User: Which surface of the target does this binder cover?

The target, a plasmid stabilization system protein from Alphaproteobacteria: MKRPVVWAADATRDALNILSHIAEDDPDVAERIVDLIKAAGTSLGEIPTGRPGPVSGTFEKSLAPLPWILCYAVDDVPDEQRILILRVIHTARSWPKDAWPEQT

The starting design, a 76-residue minibinder: NFTKAQKKRIRKNRLLYRVARDLLPDAFREVHGAEAAESEEVDEEELLNFDPKRAYNKVAAVTRRRHPDFFRRRFQ

Backbone model:
Amino acid sequence: MKRPVVWAADATRDALNILSHIAEDDPDVAERIVDLIKAAGTSLGEIPTGRPGPVSGTFEKSLAPLPWILCYAVDDVPDEQRILILRVIHTARSWPKDAWPEQT
Amino acid sequence: NFTKAQKKRIRKNRLLYRVARDLLPDAFREVHGAEAAESEEVDEEELLNFDPKRAYNKVAAVTRRRHPDFFRRRFQ
């Protein structure tokens, strides 16, 4: 079964900031990127693919070849797992995974 | 009727409006109404006056009310 995908307010803010910058220069590219970001989020509900994130309980889904990562968690609510998309992170502007704190 | 700068603003804001609608549909519906959530056309005058940060803050407030556990879960 597909899991519901819920976008946190912070992830939506991240997406709006990214798209606002891109749309200033190229609205057609921004529109395509919106569709790709949405599709990547939806696919996590079907198959939650991603590597463990730097914060315990989070995961990262790369949007390669685009320079963004979806940071998400699996939320165990009664009777159903949900995908919570927490942030949309720009790989060039954030430190890579090796710069994030790791507890292992 | 719209200037070049206004047309560019309309196009950008249409995209940002769609993002809020598609990513937070229940909150968007509550803030903007069912007709706006279902409309394929958005009034271009409304898009000129659209402030993405203000619109997002309204949607975020509704989202926090519907999903309070988001803000109590461990993200760090």
């Amino acid at each position: 079964m597909k899991r519901p995908v819920v976008w946190a307010a912070d992830a939506t803010r991240d997406a709006l900031n990214i798209l606002s910058h891109i749309a200033e220069d190229d609205p057609d590219v921004a529109e395509r990127i919106v569709d790709l970001i949405k599709a990547a989020g939806t696919s996590l509900g079907e198959i939650p693919t991603g590597r463990p994130g730097p914060v315990s309980g989070t995961f990262e889904k790369s949007l390669a070849p685009l320079p963004w990562i979806l940071c998400y968690a699996v939320d165990d609510v009664p009777d159903e797992q949900r995908i919570l998309i927490l942030r949309v992170i720009h790989t060039a502007r954030s430190w890579p995974k090796d710069a994030w704190p790791e507890q292992t | 009727n719209f200037t070049k700068a206004q047309k560019k603003r309309i196009r950008k804001n249409r995209l940002l409006y769609r993002v809020a609608r598609d990513l937070l549909p229940d909150a968007f519906r509550e803030v903007h109404g069912a007709e706006a959530a279902e409309s394929e056309e958005v009034d271009e005058e409304e898009l000129l006056n659209f402030d993405p940060k203000r619109a997002y803050n309204k949607v975020a407030a509704v989202t926090r009310r519907r999903h309070p556990d988001f803000f109590r879960r461990r993200f760090q």

Model: It covers a helical face and the neighboring strands. The binder's first helix lays nonpolar side chains against target L16, L19 and V34, with salt bridges to target E24, D28 and E31 nearby. Binder Y56, in helix 5, lies over target A9 and T12, while helix 6 and the tail reach target L84 and L86. All structures and outcomes here are computed, not measured.

User: What happens with H67→M and F71→Y in the binder?

Model: This mutant is predicted to boost binding and becomes the current lead. Loop residue 67 goes from having no stable partner to grazing target A8 and L86. In helix 6, residue 71 trades a faint touch on target A9 for one on L86. The binder also shifts, and these light contacts do not explain the gain.

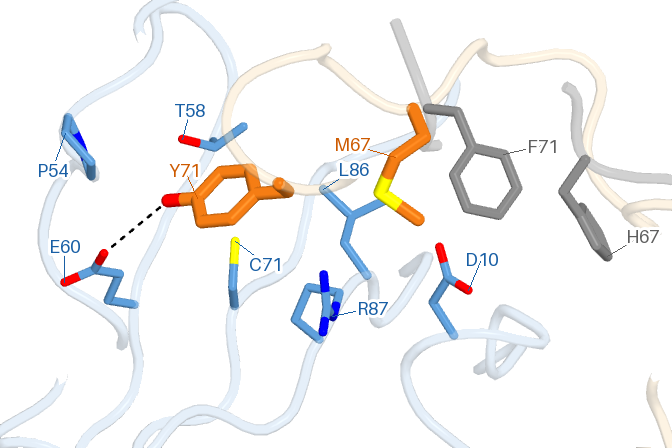
F71→Y and H67→M near target D10, L86 and R87, with the old binder laid onto the new pose, old side chains gray, new ones orange and target residues blue. These views use one predicted model apiece and draw its polar contacts as dashes; the text goes by what most predictions agree on, which may be fewer bonds.

User: How about Y56→Q with Y71→N?

Model: The pair is expected to hurt, so both tyrosines stay. Binder Y56 rests against target R13 and L16, whereas glutamine keeps only L16. Asparagine at 71 loses the light touch on target L86, and the pose moves. Losing broad aromatic surfaces may be the cost, though neither substitution is isolated.

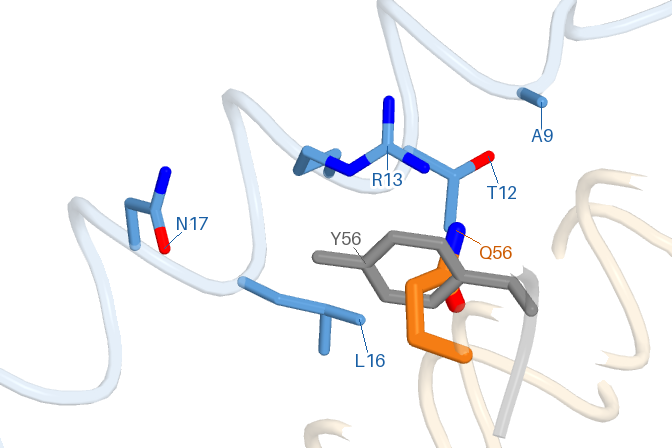
Y56→Q beside target A9, T12, R13 and L16.

User: And R73→H, in helix 6?

Model: It is predicted to be harmless but brings no gain, and the current lead stands. The arginine has no lasting contact here, while histidine makes a backbone hydrogen bond to target R87. Binder R64 and R66 also gain salt bridges to target D10 and D75, so added contacts need not mean a better design.

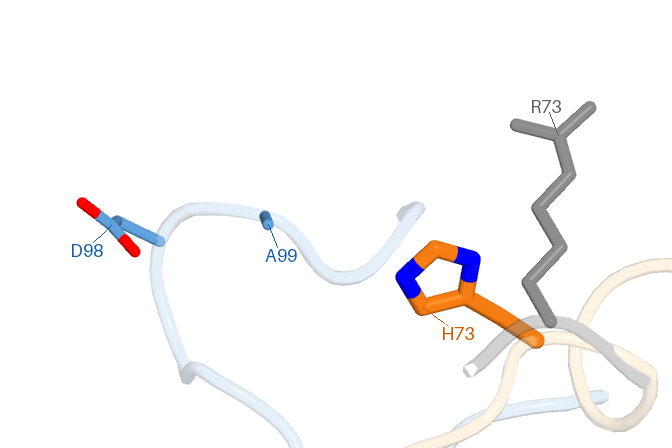
R73→H with target D98 and A99.

User: What do M67→H and R74→Y do?

Model: They are predicted to be helpful, and both are carried forward. The restored histidine hydrogen-bonds to target D75 and leans on L86, which methionine only brushed. In helix 6, binder R74 sits near the like charges of target R13 and R87; tyrosine removes that charge and meets target I89 in a shifted pose. Relief of repulsion is a plausible reason, but the two effects cannot be separated.

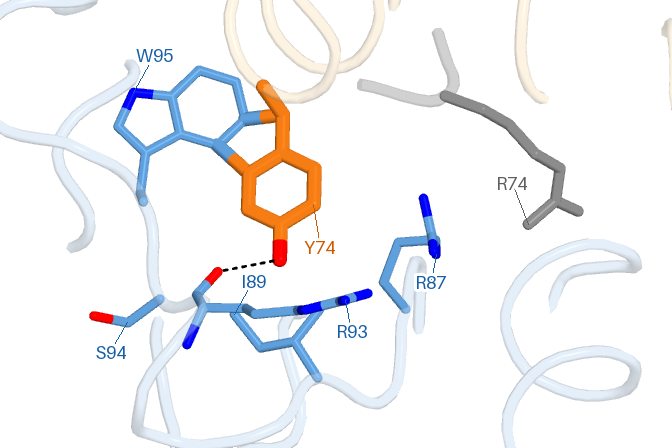
R74→Y near target R87, I89 and W95, with the old binder overlaid on the new pose.

User: What about R11→A and K12→A, in the first helix?

Model: This mutant is far less likely to bind, by the model, and is dropped. Binder R11 lies against target P27 and pairs with D28, while K12 spans target S20 and A23 and pairs with E24. The alanines leave only a glancing contact with target A23, and the binder moves. Short, neutral side chains presumably cannot hold this acidic patch when both long, positive ones are gone.

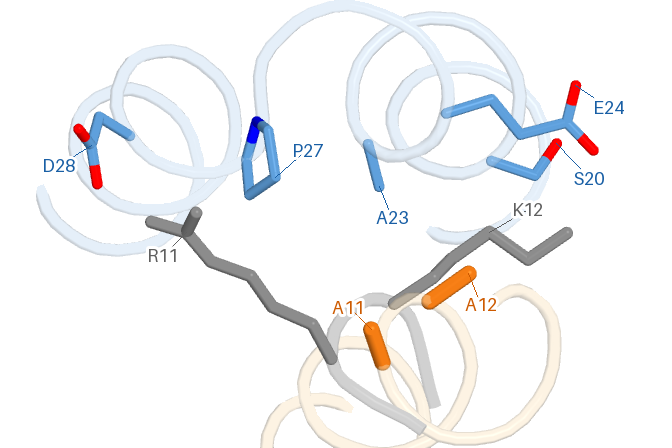
R11→A and K12→A facing target S20, A23, E24, P27 and D28.

User: How does R11→D fare with L24→S?

Model: Predicted binding is about unchanged, so neither is adopted. Aspartate gives up the contacts with target P27 and D28, although binder K12 gains a hydrogen bond to target S20. At loop position 24, serine replaces leucine's packing against target T12 with a hydrogen bond. Binder R11 therefore seems dispensable in this setting, where K12 remains.

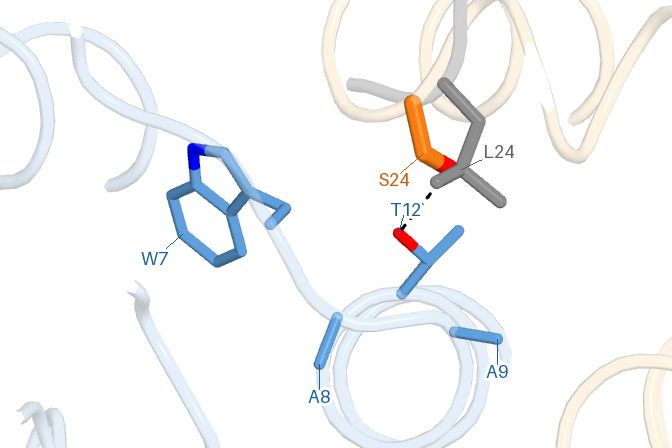
L24→S beside target W7, A8, A9 and T12.

User: What does T63→H do in helix 5?

Model: It is expected to help and joins the current lead. Threonine sits against target A8, whereas histidine only skims target V6, W7 and A9. As the pose shifts, binder K12 adds contacts with target S20 and E24, and binder Y56 hydrogen-bonds to the backbone of target A9, though some packing elsewhere is lost. The benefit may come from this repositioning.

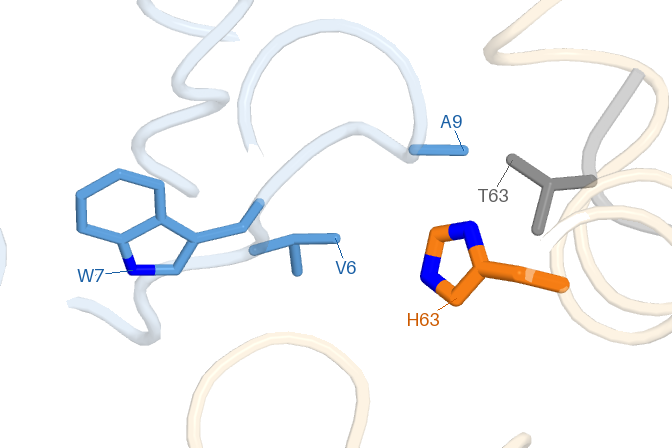
T63→H near target V6, W7 and A9, with the old binder superimposed on the new pose.

User: And L24→R together with R64→L?

Model: These are predicted to diminish binding sharply and are rejected. Arginine at 24 keeps leucine's contacts with target A9 and T12 and adds a hydrogen bond to the backbone of target W7. In helix 5, leucine at 64 forfeits the salt bridge to target D10 and scarcely reaches target L84 and L86. The lost bridge or the altered pose could contribute, but neither substitution can be blamed alone.

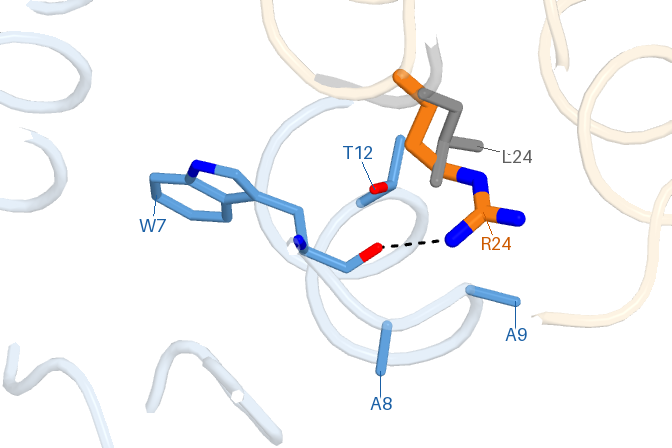
L24→R next to target W7, A9 and T12.

User: What follows from R18→P and Y74→R?

Model: The combination is predicted to be harmful, leaving the current lead in place. Position 18 has no steady partner before or after, but proline could disturb the first helix. Binder Y74 now nestles against target A73, L84 and L86, and arginine exchanges that packing for a salt bridge to target D75. That may be a poor trade on a largely nonpolar patch.

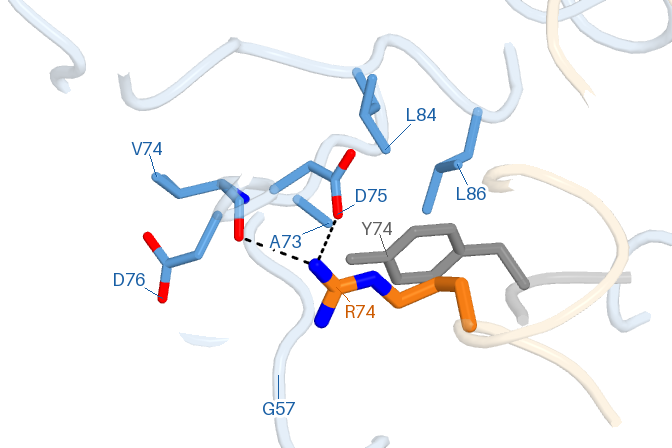
Y74→R among target A73, D75, L84 and L86.

User: How about V19→T with F70→L?

Model: The model makes this mutant more likely to bind, and it becomes the current lead. In the first helix, threonine keeps valine's contacts with target L16 and V34 and adds target L19. In helix 6, leucine retains target L84 but releases A8 and L86, while binder Y74 gains target T58 and binder F75 gains target R87. Threonine preserves valine's compact, branched shape, and leucine may let its neighbors settle, but the credit cannot be divided.

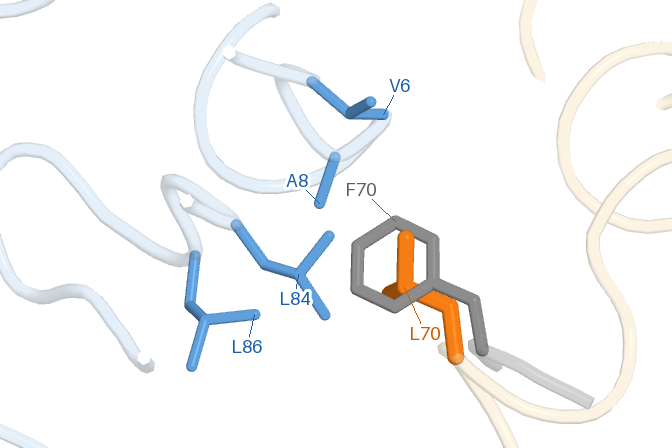
F70→L beside target V6, A8, L84 and L86.

User: What about K8→F and L15→F, both in the first helix?

Model: Together they are expected to hurt and are not kept. Phenylalanine at 8 touches target A23, E24 and P27 but loses lysine's hydrogen bond to the E24 backbone. At 15, the ring swaps target A30 for L19, while binder T19 loses target L19 and V34. The larger side chain may be displacing its neighbor.

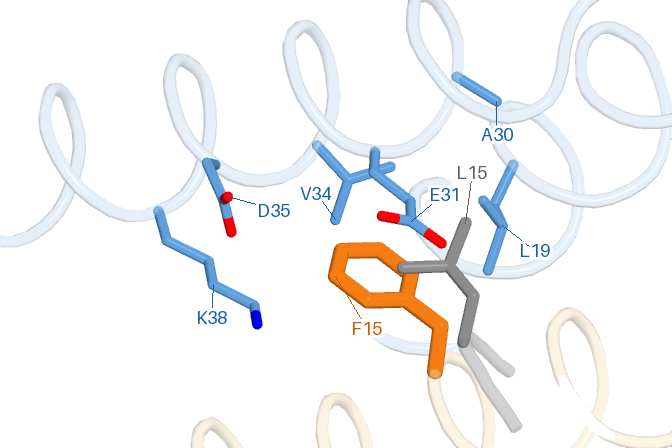
L15→F near target L19, A30, E31 and V34.

User: And T19→W with L24→N?

Model: This pair is predicted to be very harmful, so the current lead holds. Tryptophan extends beyond threonine's partners to target W7, T12, A15, I37 and K38. Asparagine replaces packing against target A9 and T12 with a hydrogen bond to T12. Meanwhile, binder K12 loses target S20 and binder L23 loses target K38. The bulky ring might unseat the helix despite its own contacts, though the asparagine could also matter.

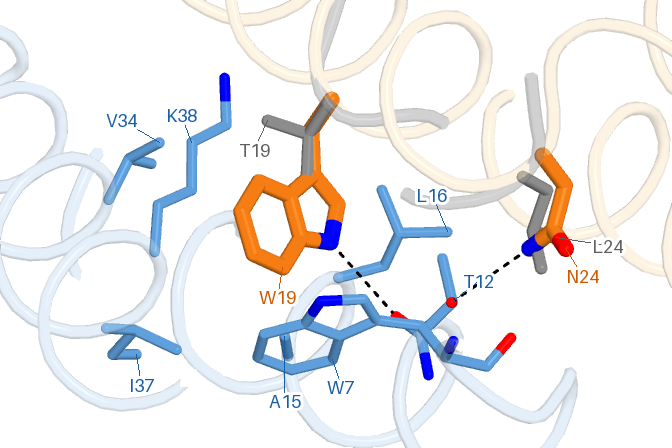
T19→W and L24→N with target W7, T12, L16, V34 and K38.

User: What is the effect of R11→E and A60→M?

Model: They are predicted to diminish binding greatly, and both are discarded. Binder R11 now bridges to target D28 and E31 and rests on P27; glutamate does none of this. In helix 5, methionine presses against target A9 and R13, where alanine only grazed A9, and binder Y56 loses its hold on A9. Charge repulsion is possible, but aspartate at 11 was tolerated in an earlier pair, so the disturbance of Y56 deserves suspicion too.

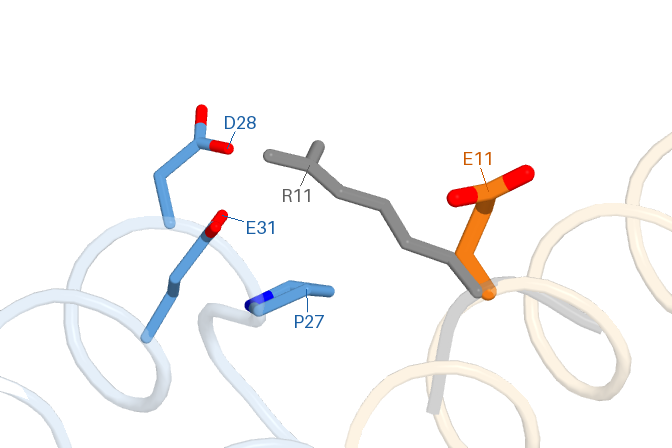
R11→E opposite target P27, D28 and E31.

User: What does Y74→L do alone?

Model: It leaves the design less likely to bind, by the model, so tyrosine stays. The ring spans target T58, A73, L84 and L86, while leucine reaches only L86. This single substitution suggests that being nonpolar is not enough here and that the ring's breadth matters, consistent with both mutants that exchange tyrosine and arginine.

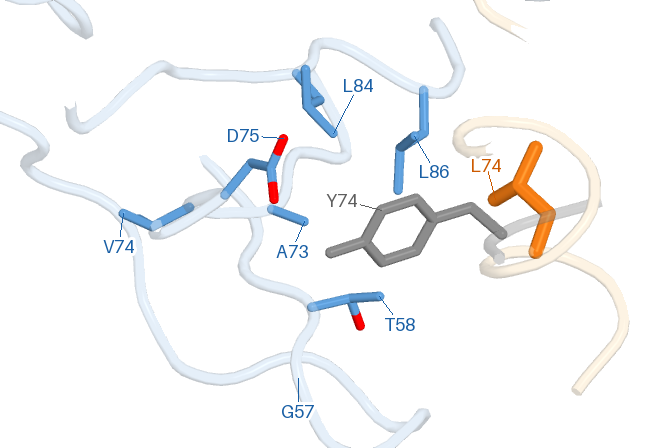
Y74→L among target T58, A73, L84 and L86.

User: And L24→T alone?

Model: That is predicted to be harmless, with no advantage, and leucine remains. Threonine keeps the contact with target T12 and lets go of A9. Along with the serine mutant, this suggests that the loop accepts a small polar residue.

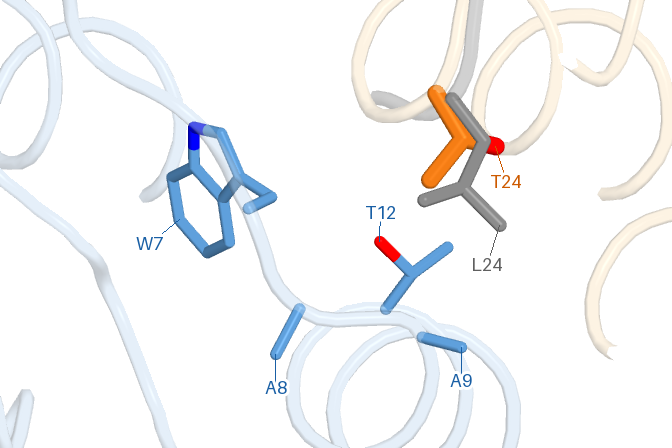
L24→T beside target W7, A9 and T12.

User: How do L70→W and F75→V fare?

Model: They are expected to hurt and are set aside. Tryptophan keeps target L84 and adds V6, R82 and a hydrogen bond to D75. In the binder's tail, however, F75 touches target A8, D10, L86, R87 and W100, and valine holds none of them. Losing that broad contact may outweigh the additions, although the tryptophan could carry its own cost.

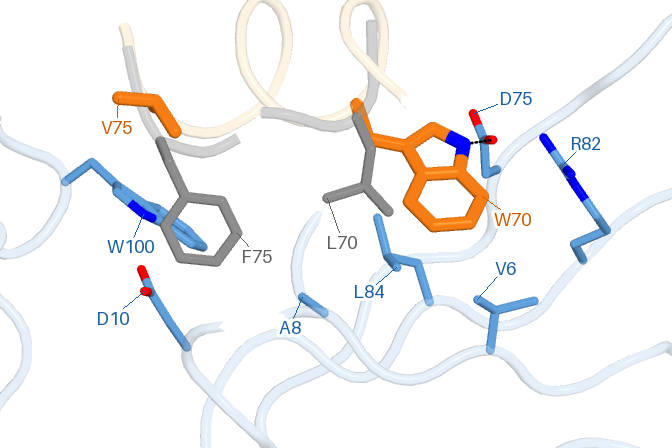
L70→W and F75→V near target V6, A8, D75, L84 and W100.

User: What about A20→E, in the first helix?

Model: It is expected to make little difference and is not adopted. Alanine lightly touches target T12 and L16, while glutamate lies against target L16, presumably through its carbon stem. A few contacts elsewhere slip, including binder L15 with target V34.

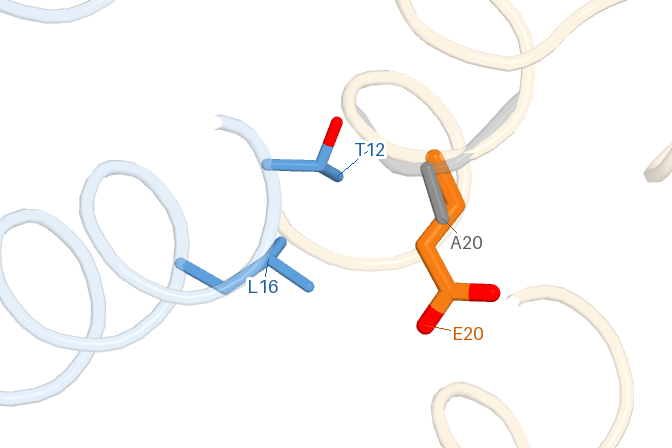
A20→E next to target T12 and L16.

User: Which design is best overall?

Model: The best is the current lead: NFTKAQKKRIRKNRLLYRTARDLLPDAFREVHGAEAAESEEVDEEELLNFDPKRAYNKVAAVHRRRHPDLYRRYFQ

It carries V19→T, T63→H, F70→L, F71→Y and R74→Y, with histidine restored at 67. By the model, it is far more likely to bind than the starting design, and its interface is predicted with confidence.

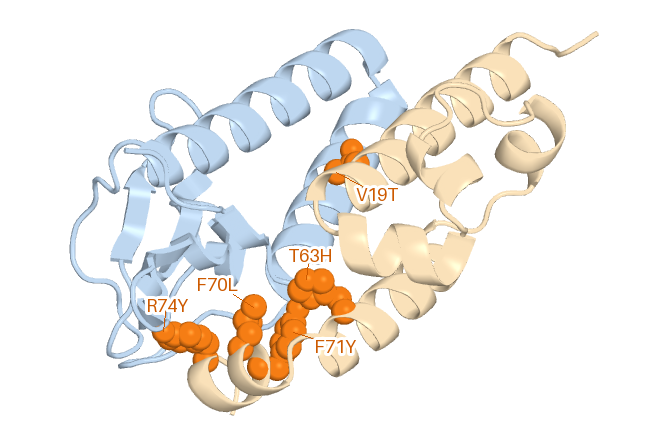
The whole final complex, with the target pale blue, the binder pale orange and side chains that differ from the start as orange spheres.

User: What does this target want from a binder?

Model: Along the target's helices, the predictions favor compact side chains at binder 15, 16 and 19, covering target L16, L19 and V34. They also favor long, positive residues at the acidic edge, with binder K12 against target E24 and binder R11 against target D28 and E31, though R11 is replaceable in one setting.

Toward the strands, they favor aromatic rings: binder Y56 and Y71 around target A9, binder Y74 across target A73, L84 and L86, and binder F75 reaching target W100. Binder L70 adds packing against target L84, and binder R64 pairs with target D10. Single substitutions give the clearest support to binder H63 and Y74, while positions 20, 24 and 73 tolerate some change.

The predictions argue against shrinking binder Y74 or removing both positive charges at 11 and 12. Paired substitutions also caution, less conclusively, against extra bulk at 15, 19 or 60, proline in the first helix, and giving up R64 or the other interface rings.